Client: The target is an Actinomycetes Endonuclease-8, a DNA repair enzyme that removes damaged bases, and the chain shown may be only one domain of it. Its sequence: MRLDAAIGKLRLAAVPEGHSIHRLAARHAELFAGDKVHAASPQGRFAEGAARLAGTVLEGTEAYGKHLLHHYAGELTLHVHLGLYGKFADGPGEPPPPVGQVRLRLTSDLHWLDLRGPTACELLTPPEVAALRERLGPTRCAPTPTRPGRTPGSPAARRRSRRCCWTSPWWPARG
The binder is a nanobody of 113 residues. The starting sequence: QVQLVESGGGLVQPGRSLRLSCAASGYDLSNYLMAWYRQAPGKQRELVASIEDEEYIEYADSVKGRFTISRDNGKNTVYLQMNSLKPEDTAVYYCNVPEKNYWGQGTQVTVSS

A model of the two together, with the target as the first chain:
Amino acid sequence: MRLDAAIGKLRLAAVPEGHSIHRLAARHAELFAGDKVHAASPQGRFAEGAARLAGTVLEGTEAYGKHLLHHYAGELTLHVHLGLYGKFADGPGEPPPPVGQVRLRLTSDLHWLDLRGPTACELLTPPEVAALRERLGPTRCAPTPTRPGRTPGSPAARRRSRRCCWTSPWWPARG
Amino acid sequence: QVQLVESGGGLVQPGRSLRLSCAASGYDLSNYLMAWYRQAPGKQRELVASIEDEEYIEYADSVKGRFTISRDNGKNTVYLQMNSLKPEDTAVYYCNVPEKNYWGQGTQVTVSS
Repeated sequence: MRLDAAIGKLRLAAVPEGHSIHRLAARHAELFAGDKVHAASPQGRFAEGAARLAGTVLEGTEAYGKHLLHHYAGELTLHVHLGLYGKFADGPGEPPPPVGQVRLRLTSDLHWLDLRGPTACELLTPPEVAALRERLGPTRCAPTPTRPGRTPGSPAARRRSRRCCWTSPWWPARG
Repeated sequence: QVQLVESGGGLVQPGRSLRLSCAASGYDLSNYLMAWYRQAPGKQRELVASIEDEEYIEYADSVKGRFTISRDNGKNTVYLQMNSLKPEDTAVYYCNVPEKNYWGQGTQVTVSS
């Protein structure tokens, strides 16, 4: 039975993104971890970020809830949130000429990866990653107040709640 | 599994028309960008046309005004109407889903006197 085709259509609309993001993180590590990457933004909206990624080595990936993180050498983290319409494609060898709104193209000698339509695609420093985790960390345990930096100097900004009942900085329930 | 099957290629004289079809099965592609690429012998694969919906259609400069891409989501099929064909249009034409990296096996178009 071709359950995957019917499920795939429904899964684009209904499947929890956390499970899907975990598989993407594992796939991207399989394709690129340990390699220097070339990076470009064919649509242009991430050109500065792509320039900063170019020539760096991917050290690892993780899914943090619905968020994908790539950790590169030099304390540089790519943060992607796909939302409902964000999509990755990948393949071996030379990529096809880009088409549509490719936000980020990563390539190595052996593989390529295209990102289209994410709700977030940005580079984060280690403090910014920590701030992201604080904002998102209790998604499975307890709600964390959103926007702790809305008011400069707010108590929430100075003190990240250390605790969700479990947090997974690099291994977000990969199983 | 998604399968893309191109049809409609063939040998035609310059100035004639062909209509290529790409029927998809195994997945509803209504919300996906669809593209036609072509590759002539000894050349790199190039984008010919792409369609997301009626408002987001792209064409290579070399085919603008002669080729029309369209889709019928009820049939899960994308088309390439190729008018005023030239010998330079000779290539294998591939249907592609860029957002999934799915490709058909291609259909040959040969334009020759």
How does this first parent sit on the target?

Consultant: Everything here is computed, not measured: the structures are modelled, and each verdict on binding comes from a model's own rating of the interface. Numbering runs straight along each chain, not by an antibody scheme.

The modelled nanobody covers a target strand around K87 to D90, the loop from P96 to Q101, and nearby W112 and R116. Three binder residues, L33 in CDR1, L47 in the framework and P98 in CDR3, gather around the target's V99. Framework residues Y37 and W103 lie against the target's prolines: Y37 meets P96 and P97 and hydrogen-bonds to the backbone of P97, while W103 meets P96. In CDR3, E99 forms a salt bridge with the target's K87 and also contacts R116, the backbone of P98 hydrogen-bonds to R116, and the side chain of N101 hydrogen-bonds to the backbone of D90 while resting against W112. In CDR1, Y27 touches the target's L12 and Y32 lies on K87. So the site mixes a greasy, proline-rich patch with positive charge.

Client: The first round is Y32L+E58L+P98T, which touches all three CDRs. What is at stake?

Consultant: Y32 covers the target's K87, E58 in CDR2 only grazes V99 and G100, and P98 contacts V99 as well as bonding to R116 through its backbone. The triple substitution is predicted to be strongly deleterious, so the parent stays. The model finds no dependable placement for the variant, which leaves no new contacts to read. With three changes at once, the old contacts don't single out a cause.

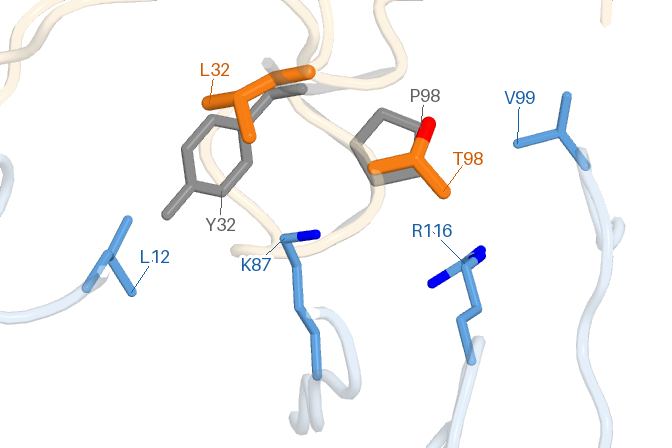
Y32L and P98T laid onto the parent's pose, near target residues L12, K87, V99 and R116; old side chains are gray, new ones orange and the target's blue. Each close-up shows one of several predicted models, with close polar atoms joined by dashes; a bond that most other predictions lack is treated as absent in the text.

Client: Against the same parent, the next round is Y27E+S50L+P98A. How does that fare?

Consultant: Y27 rests on the target's L12, S50 in CDR2 makes only slight contact with V99, and P98 has the V99 and R116 contacts already described. This variant scores far below the parent and is set aside. Its placement is too uncertain to show what E27, L50 or A98 would touch. One likely contributor is E27, since a charged side chain is a poor partner for a greasy leucine, but the round doesn't isolate it.

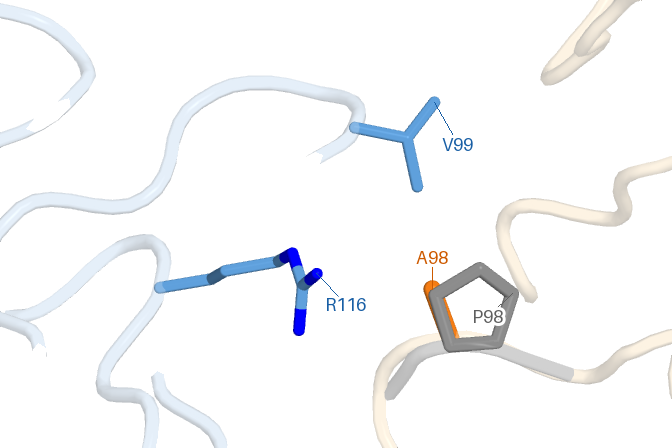
P98A laid onto the parent's pose, near target residues V99 and R116.

Client: Now Y27M+P98G, still on the starting design. Methionine keeps position 27 greasy, and glycine strips position 98 bare.

Consultant: The residues being replaced are the tyrosine on L12 and the proline beside V99. The pair is a much poorer predicted binder, and the parent is retained. Again the model can't settle the complex. Glycine has no side chain to offer V99, which may account for part of the loss, though M27 changes at the same time.

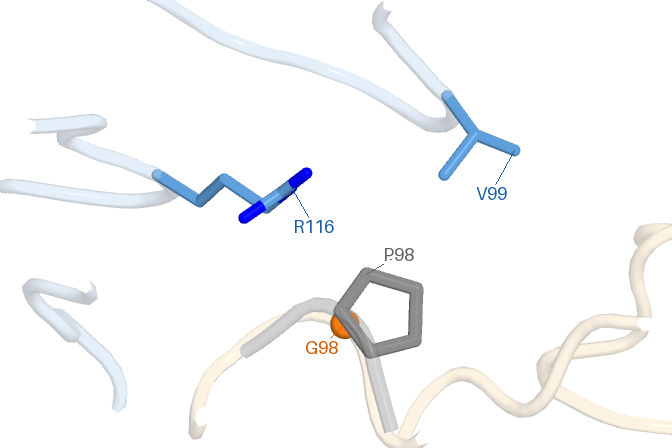
P98G laid onto the parent's pose, near target residues V99 and R116.

Client: The following round leaves CDR3 alone: G26P+Y27W+L33I, all in CDR1. What do those three do in the parent?

Consultant: G26 has no lasting contact with the target, Y27 touches L12, and L33 sits against V99. Together the substitutions are predicted to bind far worse, so the starting design remains the parent. No trustworthy new contacts emerge. Isoleucine is as greasy as leucine but branches closer to the backbone, so it may fill the space by V99 less well. P26 and W27 could equally be responsible.

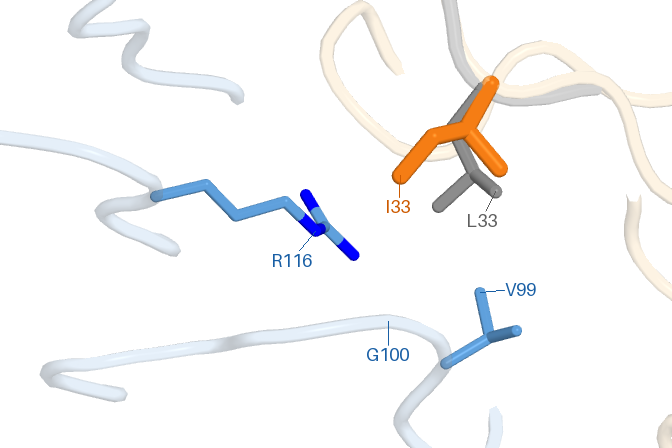
L33I laid onto the parent's pose, near target residues V99, G100 and R116.

Client: Next comes Y27F+D28R+Y32L, again in CDR1. It removes two tyrosine hydroxyls and turns a negative charge positive.

Consultant: In the parent, Y27 touches L12, D28 makes no steady contact, and Y32 lies on K87. This variant is a better predicted binder and becomes the new parent. Curiously, it gets there with fewer contacts in CDR1: F27 and R28 have no steady partner, and L32 only brushes K87. The whole pose shifts, and the listed contacts don't explain the gain. Nor can it be assigned to any one of the three.

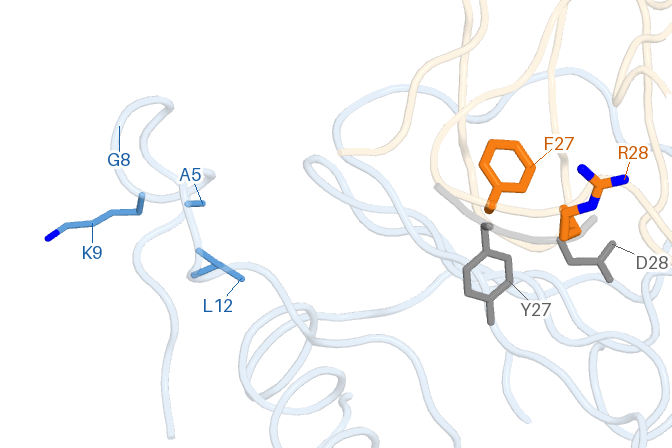
Y27F and D28R in the new pose, near target residues A5, G8, K9 and L12.

Client: So the parent now carries F27, R28 and L32. On top of it, the round is L33A+E54D+K100R.

Consultant: L33 still sits against V99, E54 in CDR2 has no steady contact, and K100 in CDR3 lightly meets the target's A89. The variant scores far below the parent, which is unchanged. The model gives no reliable arrangement for it. Alanine is much smaller than leucine and would leave V99 less covered, a plausible reason that the two companion changes keep from being certain.

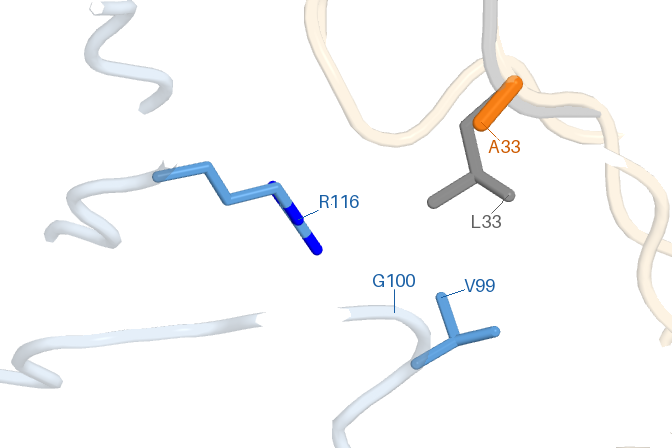
L33A laid onto the parent's pose, near target residues V99, G100 and R116.

Client: Position 33 comes up again in L33N+Y56W, this time with a polar side chain. What does Y56 do?

Consultant: In the current parent, Y56 in CDR2 hydrogen-bonds to the target's Q101, while L33 keeps its place on V99. The double substitution is predicted to be heavily deleterious, and the parent holds. Neither new residue can be located with confidence. Asparagine is polar where V99 offers only a greasy surface, so N33 is a reasonable suspect, but W56 also changes a contact residue.

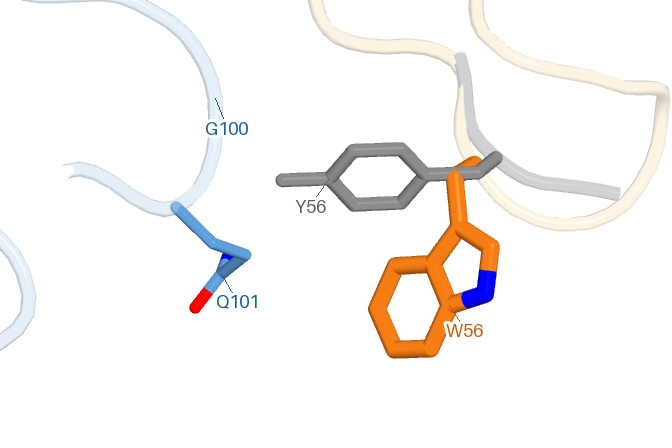
Y56W laid onto the parent's pose, near target residues G100 and Q101.

Client: The next round is A35D+S50K+K100Q: a negative charge in CDR1, a positive one in CDR2, and one removed from CDR3.

Consultant: All three old residues have only light contacts, A35 and S50 with V99 and K100 with A89. Even so, the variant is predicted to bind far worse, and the parent carries on. Its new contacts can't be read. The likeliest inference is that charges at 35 and 50 sit badly next to a greasy valine, though the round can't say which change matters most.

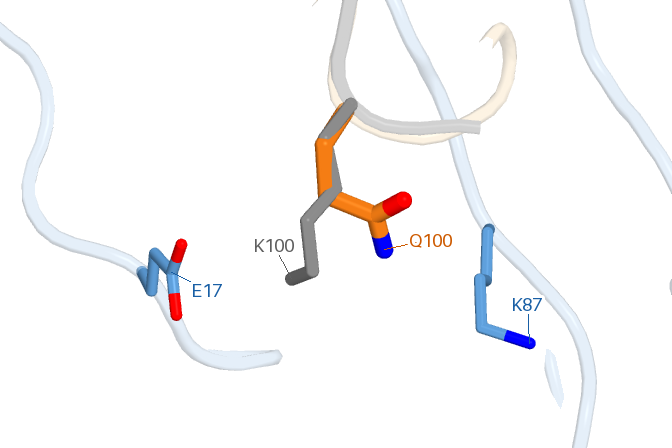
K100Q laid onto the parent's pose, near target residues E17 and K87.

Client: A milder-looking pair now, L33I+P98V. Both new residues are greasy, and both old ones face V99.

Consultant: They do, L33 from CDR1 and P98 from CDR3. Yet the pair is a far poorer predicted binder, and the parent is kept. The model again fails to commit to a pose. Since greasiness is preserved at both positions, its loss can't be the explanation. The shape of the side chains may matter, but the contacts alone don't settle it.

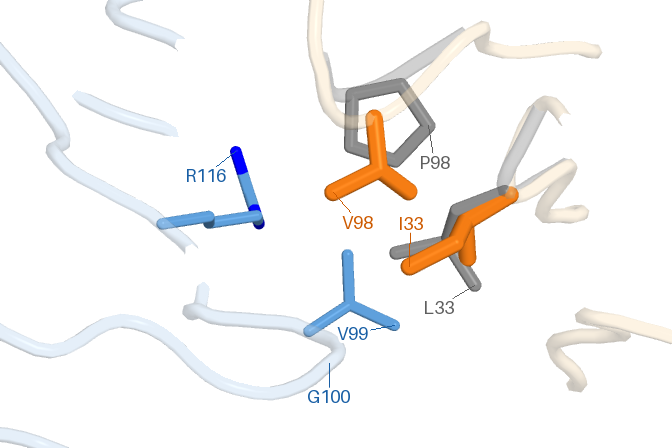
L33I and P98V laid onto the parent's pose, near target residues V99, G100 and R116.

Client: One round puts the original tyrosine back at position 32: L32Y+S50A+Y102R. Does anything else of note change?

Consultant: L32 only brushes K87, S50 only grazes V99, and Y102 in CDR3 has no steady target contact. The combination scores far below the parent, which stays in place. No new contacts can be trusted. With so little contact at stake in any of the three, the interface doesn't explain such a large predicted drop.

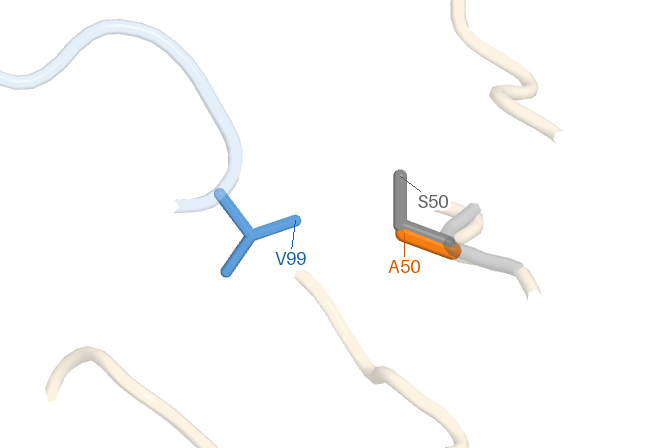
S50A laid onto the parent's pose, near target residue V99.

Client: Then E99R+K100S, which reverses the charge at position 99.

Consultant: E99 is the salt-bridge partner of the target's K87, and K100 is lightly in touch with A89. The substitution pair is predicted to be severely deleterious, leaving the parent as it was. The variant has no dependable pose. Here the chemistry offers a clear suspect: R99 would bring positive charge towards a positive lysine, giving repulsion in place of attraction. K100S may add to it.

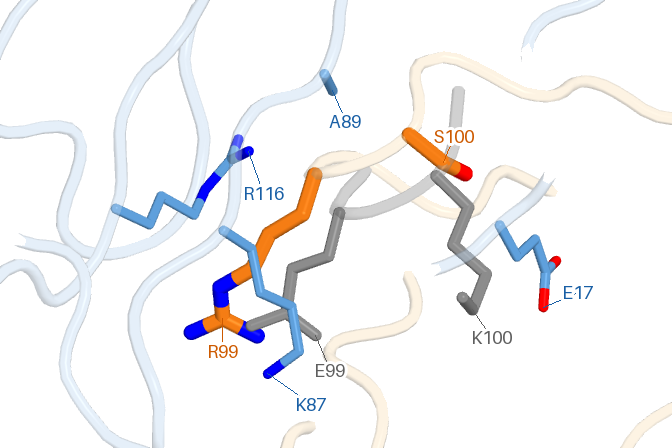
E99R and K100S laid onto the parent's pose, near target residues E17, K87, A89 and R116.

Client: Position 99 changes again in L32R+P98G+E99Y, this time to an aromatic residue without a charge.

Consultant: The parent's L32 has its faint contact with K87, P98 lies against V99, and E99 pairs with K87. The triple is predicted to bind much worse, and the parent is not replaced. Where the new side chains would land is unclear. Tyrosine can't supply the negative charge that K87 loses, which probably hurts, but R32 and G98 are changed too.

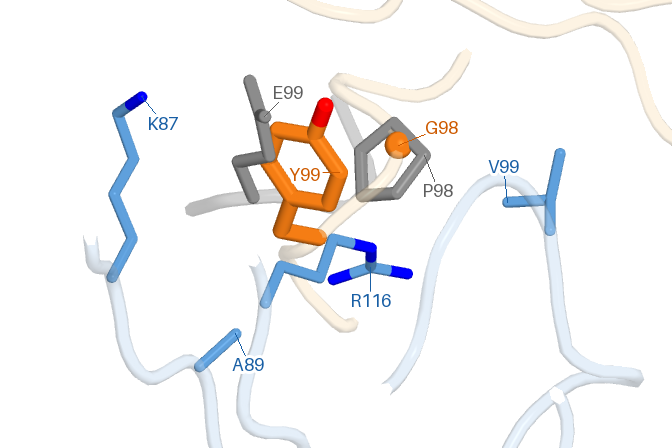
E99Y and P98G laid onto the parent's pose, near target residues K87, A89, V99 and R116.

Client: The next round is Y56Q+E99D. Aspartate keeps the charge at 99 on a shorter side chain.

Consultant: Y56 holds the hydrogen bond to Q101, and E99 the salt bridge to K87. This pair scores above the parent and takes its place. The pose shifts: Q56 has no steady contact, while D99 still lies against K87 but now forms its salt bridge with R116. Keeping a negative charge between two positive residues probably helps, although the gain belongs to the pair, not to E99D alone.

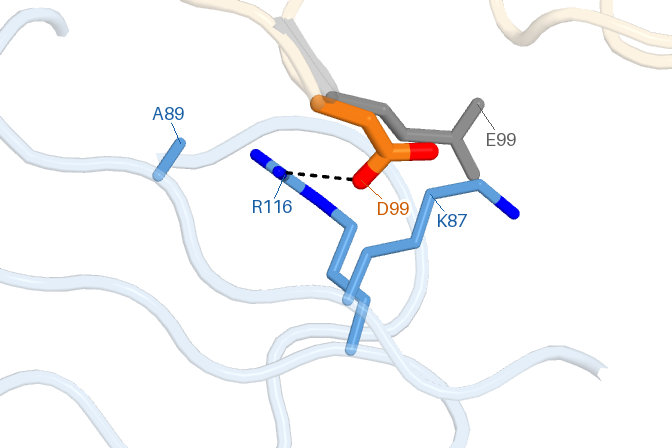
E99D in the new pose, with the earlier binder laid over it, near target residues K87, A89 and R116.

Client: With Q56 and D99 now in the parent, the round is R28T+L33A+P98L.

Consultant: R28 has no steady contact, L33 now touches both V99 and R116, and P98 remains against V99. The variant is a far poorer predicted binder, so the parent is unchanged. Its pose is too doubtful to yield contacts. The smaller A33 would cover less of V99 and R116, a likely factor that the other two substitutions prevent from being isolated.

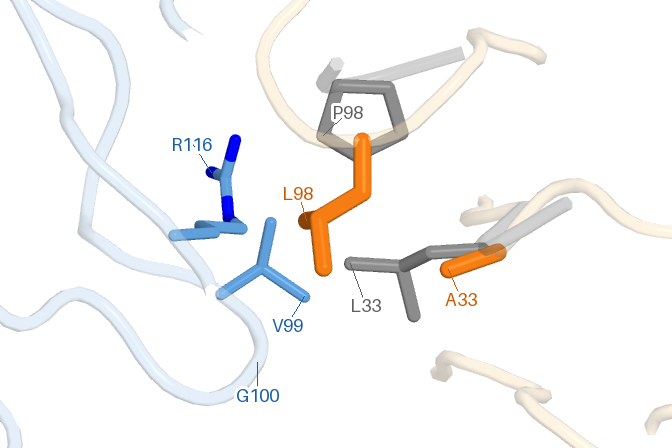
L33A and P98L laid onto the parent's pose, near target residues V99, G100 and R116.

Client: And S50T+D99L, which swaps the new aspartate for a greasy residue?

Consultant: S50 just reaches V99, while D99 contacts K87 and holds the salt bridge to R116. The pair is predicted to be strongly deleterious, and the parent stands. The model can't place it reliably. Leucine has no charge to pair with R116 or K87, which is the probable weakness, with S50T as an unresolved accomplice.

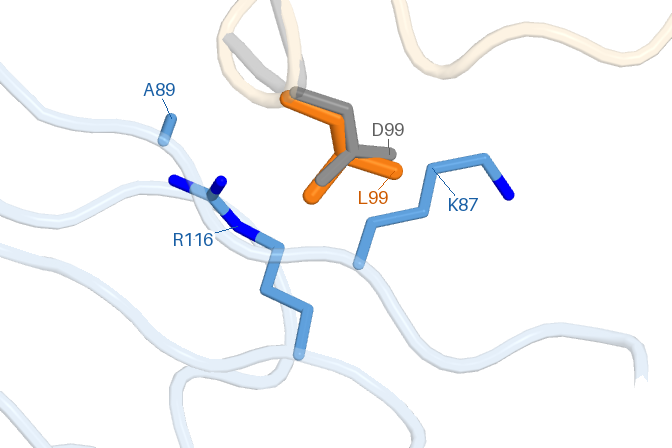
D99L laid onto the parent's pose, near target residues K87, A89 and R116.

Client: Which design comes out on top, then?

Consultant: The parent from the Y56Q+E99D round, which differs from the start by Y27F, D28R, Y32L, Y56Q and E99D. It scores far above the starting design, though the model is only moderately confident in its interface. The final sequence: QVQLVESGGGLVQPGRSLRLSCAASGFRLSNLLMAWYRQAPGKQRELVASIEDEEQIEYADSVKGRFTISRDNGKNTVYLQMNSLKPEDTAVYYCNVPDKNYWGQGTQVTVSS

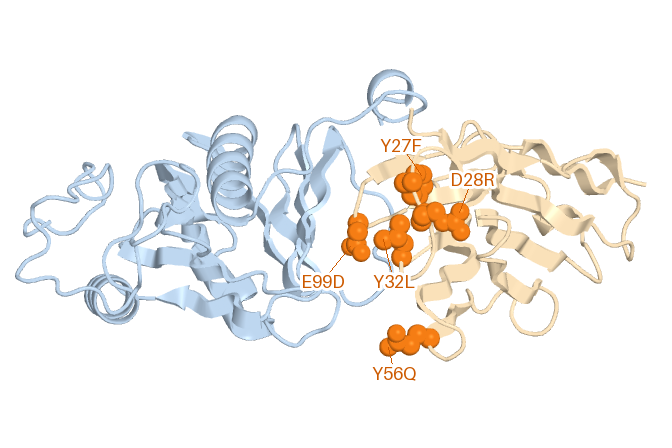
The whole final complex, with the target in pale blue, the binder in pale orange and the side chains that differ from the start as orange spheres.

Client: What does this target want from a binder?

Consultant: At position 99, the predictions favor a negative charge facing the target's K87 and R116. Glutamate and aspartate both appear in successful parents, while arginine, tyrosine and leucine appear only in variants that fall far behind.

Around the target's V99, they favor leucine at 33 and proline at 98. Alanine, asparagine and isoleucine at 33 all come with large predicted losses, as do threonine, alanine, glycine, valine and leucine at 98. Greasiness alone therefore doesn't seem to be enough, but every one of those changes has company, so the evidence is consistent without being isolated.

Y37 and W103 against the prolines, L47 on V99, and N101 on D90 and W112 are never varied. Keeping their aromatic, greasy and hydrogen-bonding side chains is a sensible expectation from the contacts, not a tested result.

At the edge, F27, R28, L32 and Q56 belong to the best predicted design despite few or no steady contacts, so losing a peripheral contact isn't necessarily costly. Positions 50 and 100 call for caution: their contacts are slight, yet every variant that changes them does badly, always alongside other substitutions. The things to avoid are positive or uncharged residues at 99 and casual replacements at 33 or 98. Testing single substitutions would show which of these lessons stand on their own.